Nanobody variants against a Brix domain-containing protein

The surface that the nanobody covered on its target, a Brix domain-containing protein, was made of helices, loops and a neighbouring strand, with exposed hydrophobic side chains beside a cluster of acidic ones. All structures and outcomes here were computed rather than measured, and every statement about binding rests on a prediction for the interface.

Target sequence (possibly a single domain): MNVKHLSISNYQDIQKISSSVKIIHLRKFASIKLIKKILKKNSGIEKISLSKYVYTRSNSHVFDFIEDNDIEVSIRNKGPGRPNLLETIRI

Starting nanobody, numbered sequentially along the chain: EVQLLESGGGEVQPGGSLRLSCAASGFTLSDYTMSWYRQAPGKQREWVSTIFRKGQTLYAESVKGRFTISRDNAKNTLYLQMSSLRAEDTAVYYCARVAQYGDYDDQGPQVDVWGQGTLVTVKP

Folding the sequences together gives this model.
């Protein structure tokens, strides 16, 4: 199964990032260090999404860094969660 | 001297529209990420919308689809076009320049320049 969207909460979740992932949801925090590690694992990330809560608590230079890497930012209250039963069945 | 001056607030009926303006002086607006915040009576100031240096925009879920942030770089002016206004949108609206620098892991202030605010009142 190719996962295009992945939520991460911590540095350990970075190991879950495969080459198919295009969108990362930051569930807990956003930092330059975290983004650098994400991009080192997969330089093809196209979008970073995060909640309003994470956005307003993050240092603004994080978003300058994301923008300088030509990555889109979006606000979502929840990242990709567990698939519901209908979505899980279709594989 | 860096300044932000909001205008365009006023009273409006539910479902109405307003355009807020924020004239920037002392800096080039397009060099900075710019935001709108609002503060309703008795509540904490809350983030509404952001426009990044390269023009990408973000919106709080409560205003998405109803508000549009934009800028006119030639006039050095930030805008918030508000439509389908509701009573819950009643607040003082503040223009904000987002801080560019800090320690990479520092959670310091996101905003380094605030405007004075402009009052938007949506009648019941």
């Amino acid at each position: 199964m190719n996962v295009k969207h992945l939520s991460i909460s911590n540095y350990q979740d970075i190991q879950k990032i495969s080459s198919s992932v295009k969108i990362i949801h930051l569930r807990k925090f956003a930092s330059i260090k975290l983004i650098k590690k994400i991009l080192k694992k997969n330089s093809g990330i196209e979008k970073i999404s995060l909640s309003k809560y994470v956005y307003t608590r993050s240092n603004s230079h994080v978003f300058d860094f994301i923008e300088d890497n030509d990555i889109e930012v979006s606000i979502r209250n929840k990242g990709p969660g567990r698939p519901n039963l209908l979505e899980t069945i279709r594989i | 001297e860096v300044q932000l001056l909001e205008s365009g607030g006023g009273e409006v009926q539910p479902g109405g529209s307003l355009r807020l303006s924020c004239a920037a002086s002392g800096f080039t607006l397009s060099d900075y990420t710019m935001s709108w915040y609002r503060q309703a009576p008795g509540k904490q100031r809350e983030w509404v919308s952001t426009i990044f240096r390269k023009g990408q925009t973000l919106y709080a879920e409560s205003v998405k689809g109803r508000f549009t942030i934009s800028r006119d770089n030639a006039k050095n002016t930030l805008y918030l076009q508000m439509s389908s206004l509701r009573a819950e949108d009643t607040a003082v609206y503040y223009c904000a320049r987002v801080a560019q620098y800090g320690d990479y892991d520092d959670q310091g202030p996101q905003v380094d320049v605030w405007g004075q605010g402009t009052l938007v009142t949506v009648k019941p």

At the start, binder residues W47, T50, F52 and L58 covered a hydrophobic patch formed by target Y55, F63, V73 and I75. R53 and K54, in the binder's CDR2 loop, faced the acidic cluster, while CDR3 reached target I32 and the stretch from N59 to H61. This design served as the first running best.

1. R53Y replaced a CDR2 arginine that lay against target D64 and formed salt bridges with D64, E67 and D68. By the model, the variant was far less likely to bind, and it was set aside. It had no reliable placement on the target, probably because a neutral tyrosine cannot balance clustered carboxylates as arginine can.

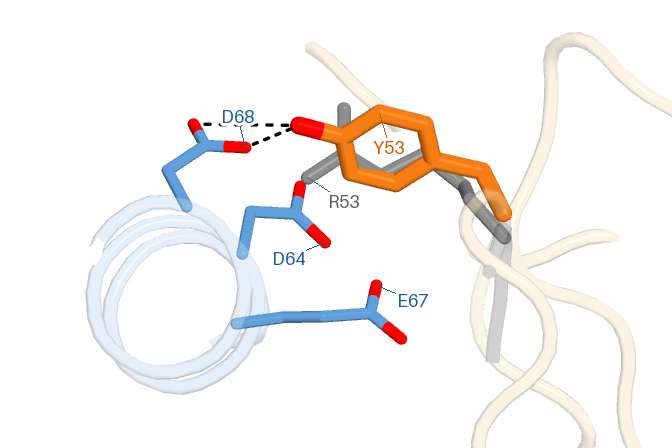
R53Y beside target D64, E67 and D68, with the old side chain in gray, the new one in orange and target residues in blue. Only one of the repeated predictions is pictured each time, with dashes for its possible hydrogen bonds; the text goes by what most predictions agree on, which may be fewer bonds.

2. Q110E changed a CDR3 glutamine that only grazed target S60. The predicted likelihood of binding fell sharply, and no dependable complex emerged. Glutamate is nearly the same shape as glutamine, so the likely cause was its negative charge or the loss of the amide's hydrogen-bond donor. The faint original contact did not explain so large an effect.

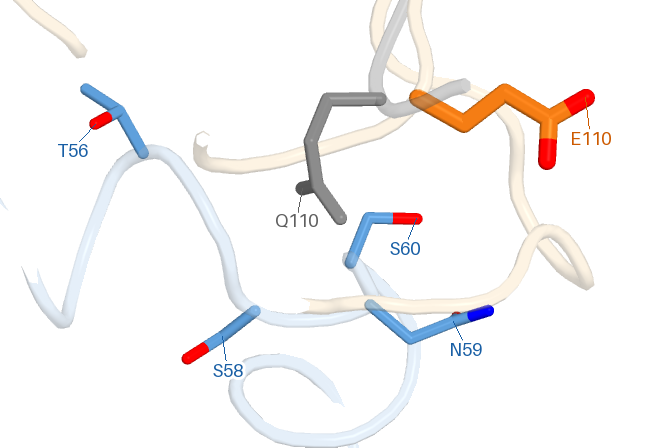
Q110E with target T56, S58, N59 and S60.

3. R53Y/Q100K removed the arginine that paired with target D64, E67 and D68, and put lysine at a CDR3 position that brushed target S60, H61 and D64. The model judged this variant far less likely to bind than the starting design and could not place it with confidence. A positive charge on another loop evidently did not make up for the missing arginine.

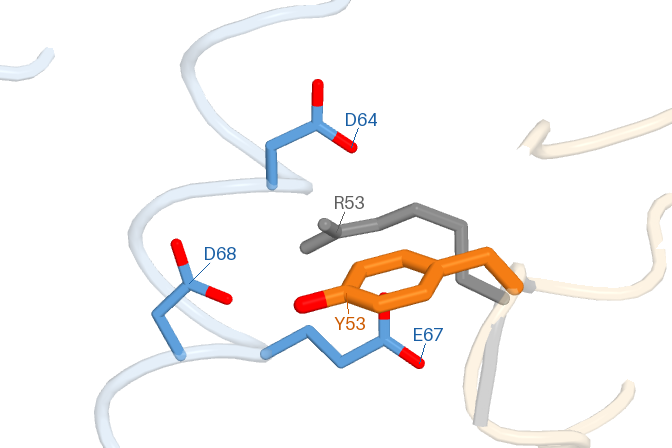
The R53Y mutation of R53Y/Q100K, with target D64, E67 and D68.

4. R53Y/L58N combined the same loss of salt bridges with a change to the CDR2 leucine that rested on target Y55, V73, S74 and I75. Binding was again predicted to be far less likely, and the arrangement of the chains was uncertain. Because R53Y alone had caused a large drop, the result said little about asparagine at position 58.

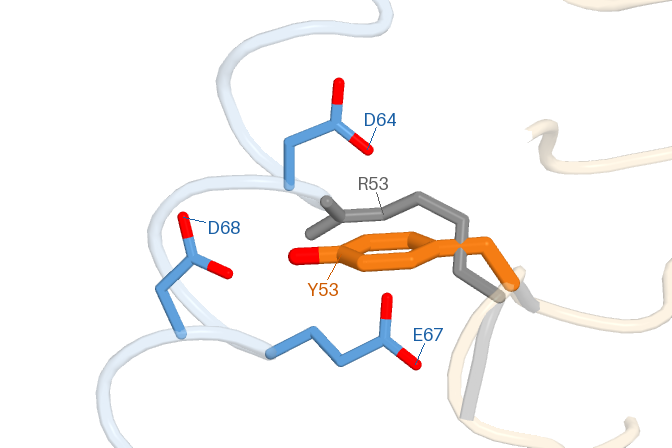
The R53Y mutation of R53Y/L58N, with target D64, E67 and D68.

5. F52Y added a hydroxyl to the CDR2 ring that packed against target F63. This variant was far less likely to bind, by the model, and gave no trustworthy contacts. One plausible reason is that the hydroxyl would have to shed water in a largely nonpolar site without finding a hydrogen-bond partner.

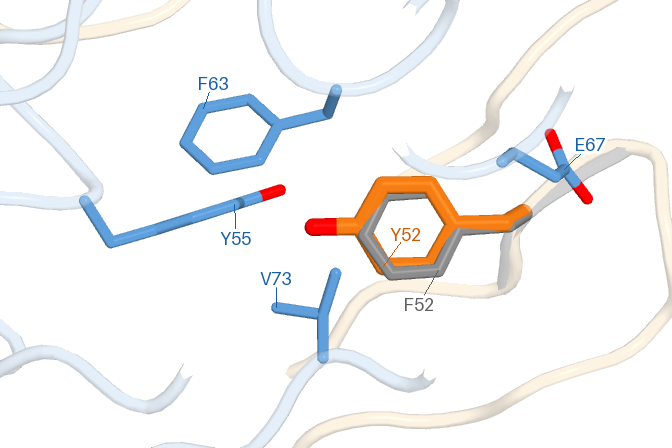
F52Y among target Y55, F63, E67 and V73.

6. Q56W replaced a CDR2 glutamine that lay along target E72 and V73 and hydrogen-bonded to the V73 backbone. The model found it about as likely to bind as the starting design, which remained the running best. The tryptophan rested on target E67, D70, I71 and E72, while binder F52 gained contact with target V73, and binder R53 and K54 added contacts with target E67. The new interactions may have roughly repaid the lost hydrogen bond.

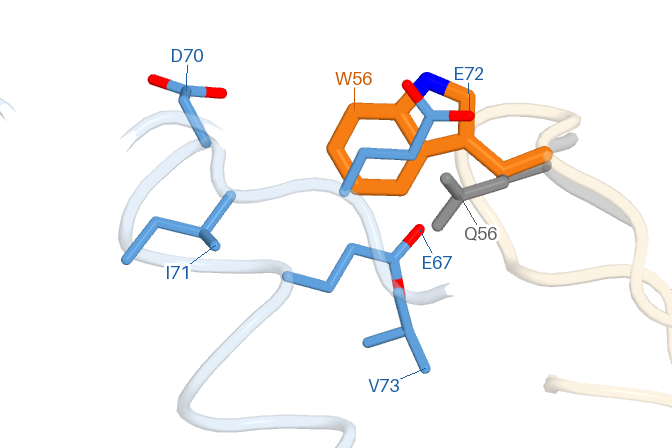
Q56W with target E67, D70, I71, E72 and V73.

7. Y104N put a small, neutral amide in place of the CDR3 ring that leaned on target I32 and H61. Binding became less likely in the model, and the variant had no well-defined position on the target. Asparagine presumably gave up the ring's packing without supplying enough in return.

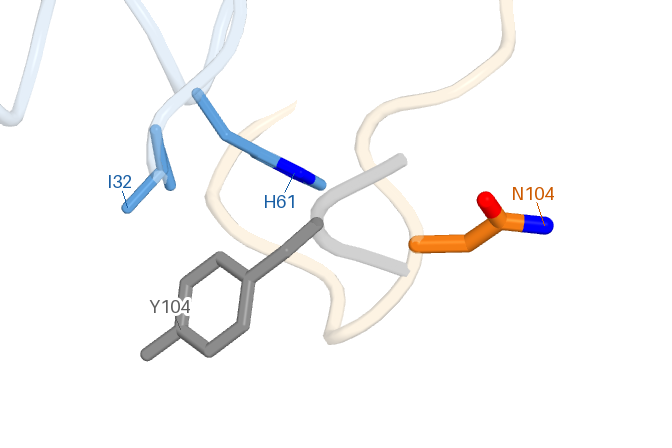
Y104N beside target I32 and H61.

8. Y101S/Q107P altered two CDR3 residues, a tyrosine with no consistent target contact and a glutamine that just reached target R57. The pair was more likely to bind, by the model, and became the running best. S101 lightly touched target H61, and P107 kept the glancing contact with R57, so the contacts did not explain the gain. Proline may have restricted the loop to a useful shape, but neither mutation was made alone.

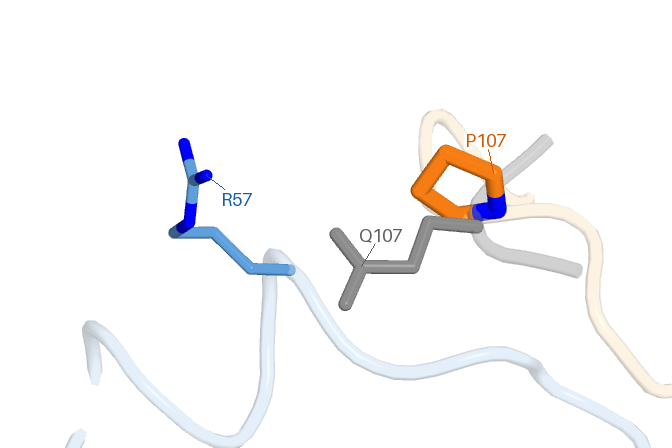
The Q107P mutation of Y101S/Q107P, near target R57.

9. Q56Y, made on the new running best, replaced the glutamine that contacted target E72 and V73 and bonded to the V73 backbone. The model rated this variant far less likely to bind and found no convincing complex. Tyrosine may have lost the hydrogen bond without matching the packing of tryptophan, although the two were tested with different CDR3 sequences.

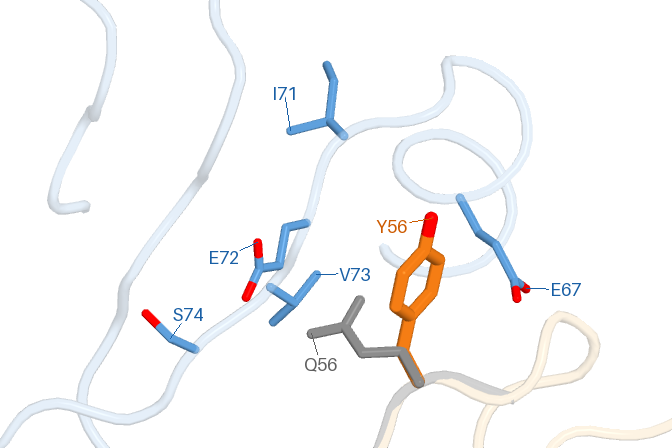
Q56Y with target E67, I71, E72, V73 and S74.

10. Y104D replaced the tyrosine that packed against target I32 and H61 and now also bonded through its backbone to target N59. Predicted binding became more likely, and the mutation joined the running best. D104 sat against target S31 and I32 and hydrogen-bonded to the backbone of I32 and K33, while binder G108 lost a backbone bond to target R57. I32 and K33 lie at the start of a helix, where free backbone NH groups suit a negative side chain. The charge may explain why aspartate helped where neutral asparagine had not.

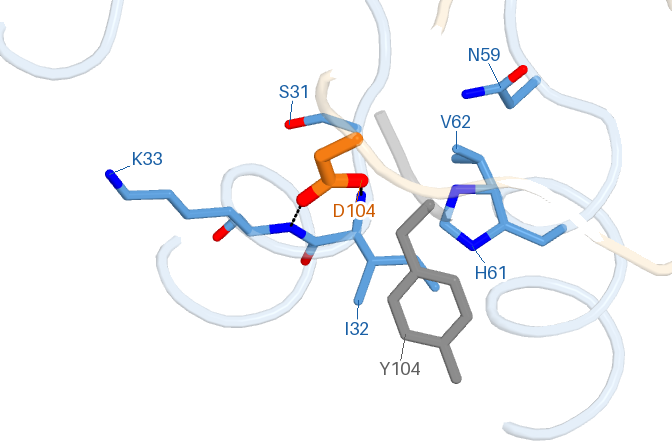
Y104D with target S31, I32, K33, N59, H61 and V62.

11. G102Q/D106L changed a CDR3 glycine that skimmed target N59 and H61 and an aspartate with no lasting target contact. By the model, the result was far less likely to bind than the running best. Q102 packed against target H61, L106 grazed N59, and binder G108 and P109 gained contacts with target R57 and T56, respectively. However, binder D104 lost its contact with target S31 and its bond to I32, and binder R53 lost a bond to the target D64 backbone. Either mutation could have reshaped the loop at the expense of D104.

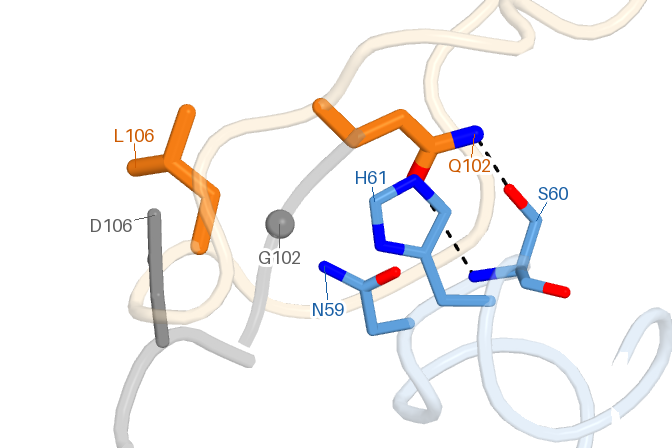
G102Q/D106L near target N59, S60 and H61.

12. D104W exchanged the aspartate bonded to the backbone of target I32 and K33 for a large aromatic residue. The modelled chance of binding dropped steeply. W104 packed against target I32 and H61, much as tyrosine had, but the bonds to the helix backbone were gone. Ring packing appeared to be a poor substitute for them.

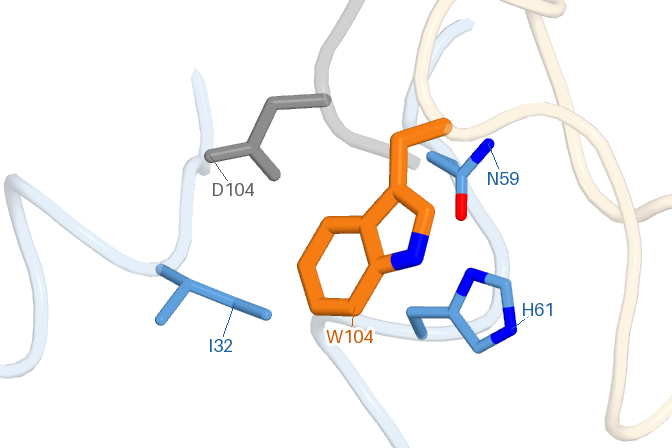
D104W with target I32, N59 and H61.

13. F52L/D104G removed both the ring that met target F63 and the carboxylate that engaged target I32 and K33. The model considered this variant less likely to bind, and it was not kept. L52 contacted target F63 and E67, whereas G104 only brushed S31 and N59. Among other shifts, binder T33 gained a hydrogen bond to target D64, and binder R53 lost its salt bridge to target E67. Losing the helix bonds probably contributed, but the two mutations could not be separated.

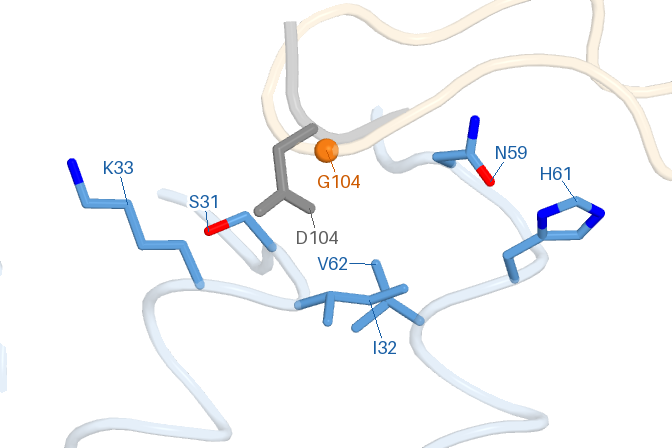
The D104G mutation of F52L/D104G, with target S31, I32, K33, N59, H61 and V62.

14. L58S shortened the CDR2 leucine that, in the running best, lay on target Y55, S74 and I75. This variant was far more likely to bind, by the model, and took over as the running best. S58 stayed against target I75 and hydrogen-bonded to its backbone, and the nanobody shifted. Binder T50 gained packing against target Y55 and I75, and binder T33 bonded to target S60. In exchange, binder W47 left target T56, and binder R53 lost its salt bridge to target E67 and its bond to the D64 backbone. The small hydroxyl side chain probably satisfied the strand's backbone while letting its neighbours settle onto the hydrophobic patch.

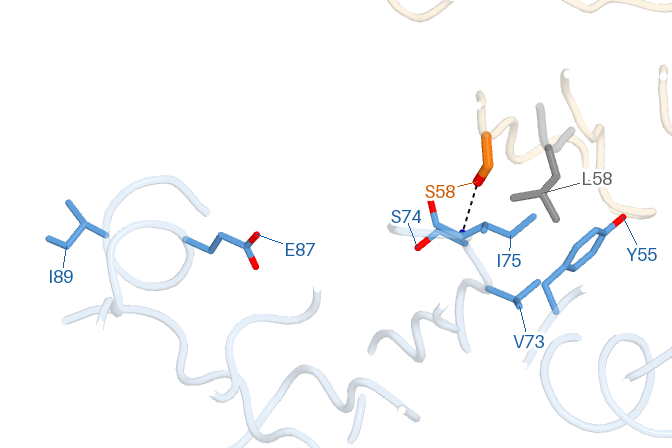
L58S with target Y55, V73, S74, I75, E87 and I89.

15. F52M/P109Y replaced the phenylalanine, now nestled among target Y55, F63, V73, S74 and I75, and a CDR3 proline whose backbone bonded to target N59. Binding was far less likely in the prediction, which offered no reliable geometry. Flexible methionine may have filled the site less well, or the loop may have needed its proline, and the variant did not distinguish between these explanations.

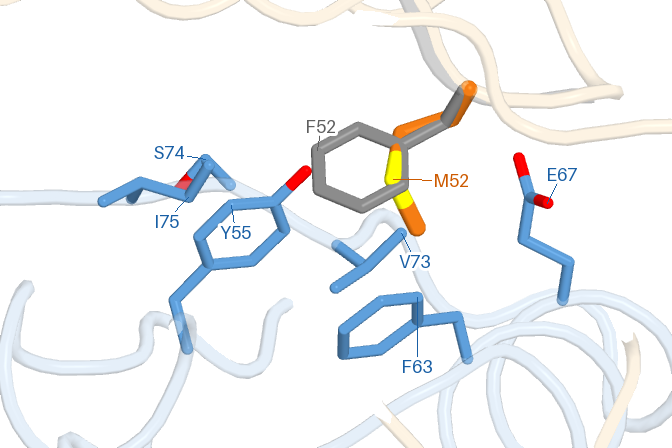
The F52M mutation of F52M/P109Y, with target Y55, F63, E67, V73, S74 and I75.

16. P107T changed another CDR3 proline whose backbone hydrogen-bonded to target N59. The model made this variant less likely to bind than the running best. T107 had no persistent target contact. Binder T33, V98 and A99 gained contacts with target F63 or S60, while binder T33, A99 and Q100 lost others with N59 or S60. This rearrangement suggested that proline had helped hold the loop in shape, in keeping with variant 8.

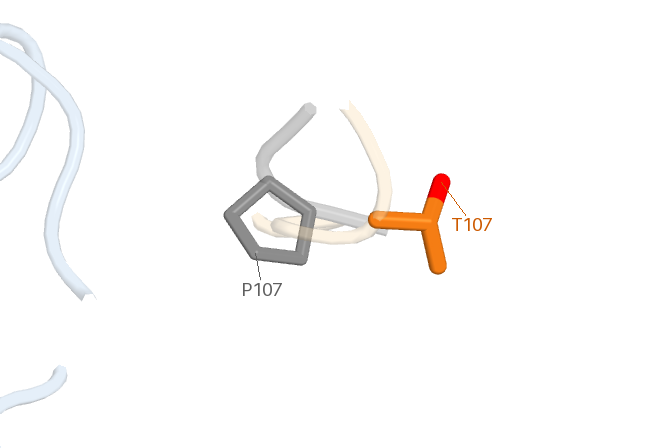
P107T in the binder's CDR3 loop.

The best design overall was variant 14, which carried L58S/Y101S/Y104D/Q107P. By the model, it was far more likely to bind than the starting design, and its interface was predicted with confidence.

Final sequence: EVQLLESGGGEVQPGGSLRLSCAASGFTLSDYTMSWYRQAPGKQREWVSTIFRKGQTSYAESVKGRFTISRDNAKNTLYLQMSSLRAEDTAVYYCARVAQSGDDDDPGPQVDVWGQGTLVTVKP

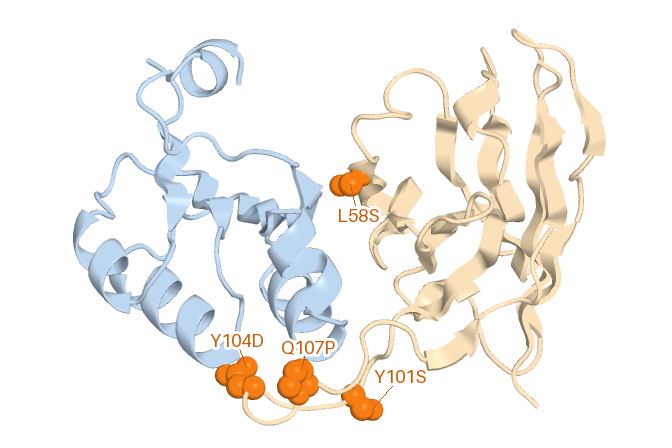
The whole final complex, with the target in pale blue, the binder in pale orange and side chains that differ from the start as orange spheres.

On the target's hydrophobic patch, the predictions favored aromatic side chains combined with small hydroxyl ones. Binder W47 and F52 covered target Y55 and I75, with F52 also reaching F63 and V73. Binder S35 and T50 hydrogen-bonded to target Y55, and serine at binder position 58, bonded to the target I75 backbone, was much preferred to leucine. At the acidic cluster, the favored design presented positive charge, with binder R53 paired to target D64 and D68 and binder K54 to target D70. The roles of S35, W47, T50 and K54 rested on modelled contacts alone, since none was mutated.

In CDR3, the predictions favored aspartate at 104 to meet the helix backbone at target I32 and K33, and proline at 107 in the stretch that gripped target N59. Glutamine at 110 ended up against target Y55, T56, S58 and N59. S101 also bonded through its backbone to target N59, although its benefit was never isolated. The changes to avoid, by the model, were tyrosine at binder positions 52, 53 or 56, asparagine or tryptophan at 104, threonine at 107 and glutamate at 110, along with the pairs G102Q/D106L, F52L/D104G and F52M/P109Y.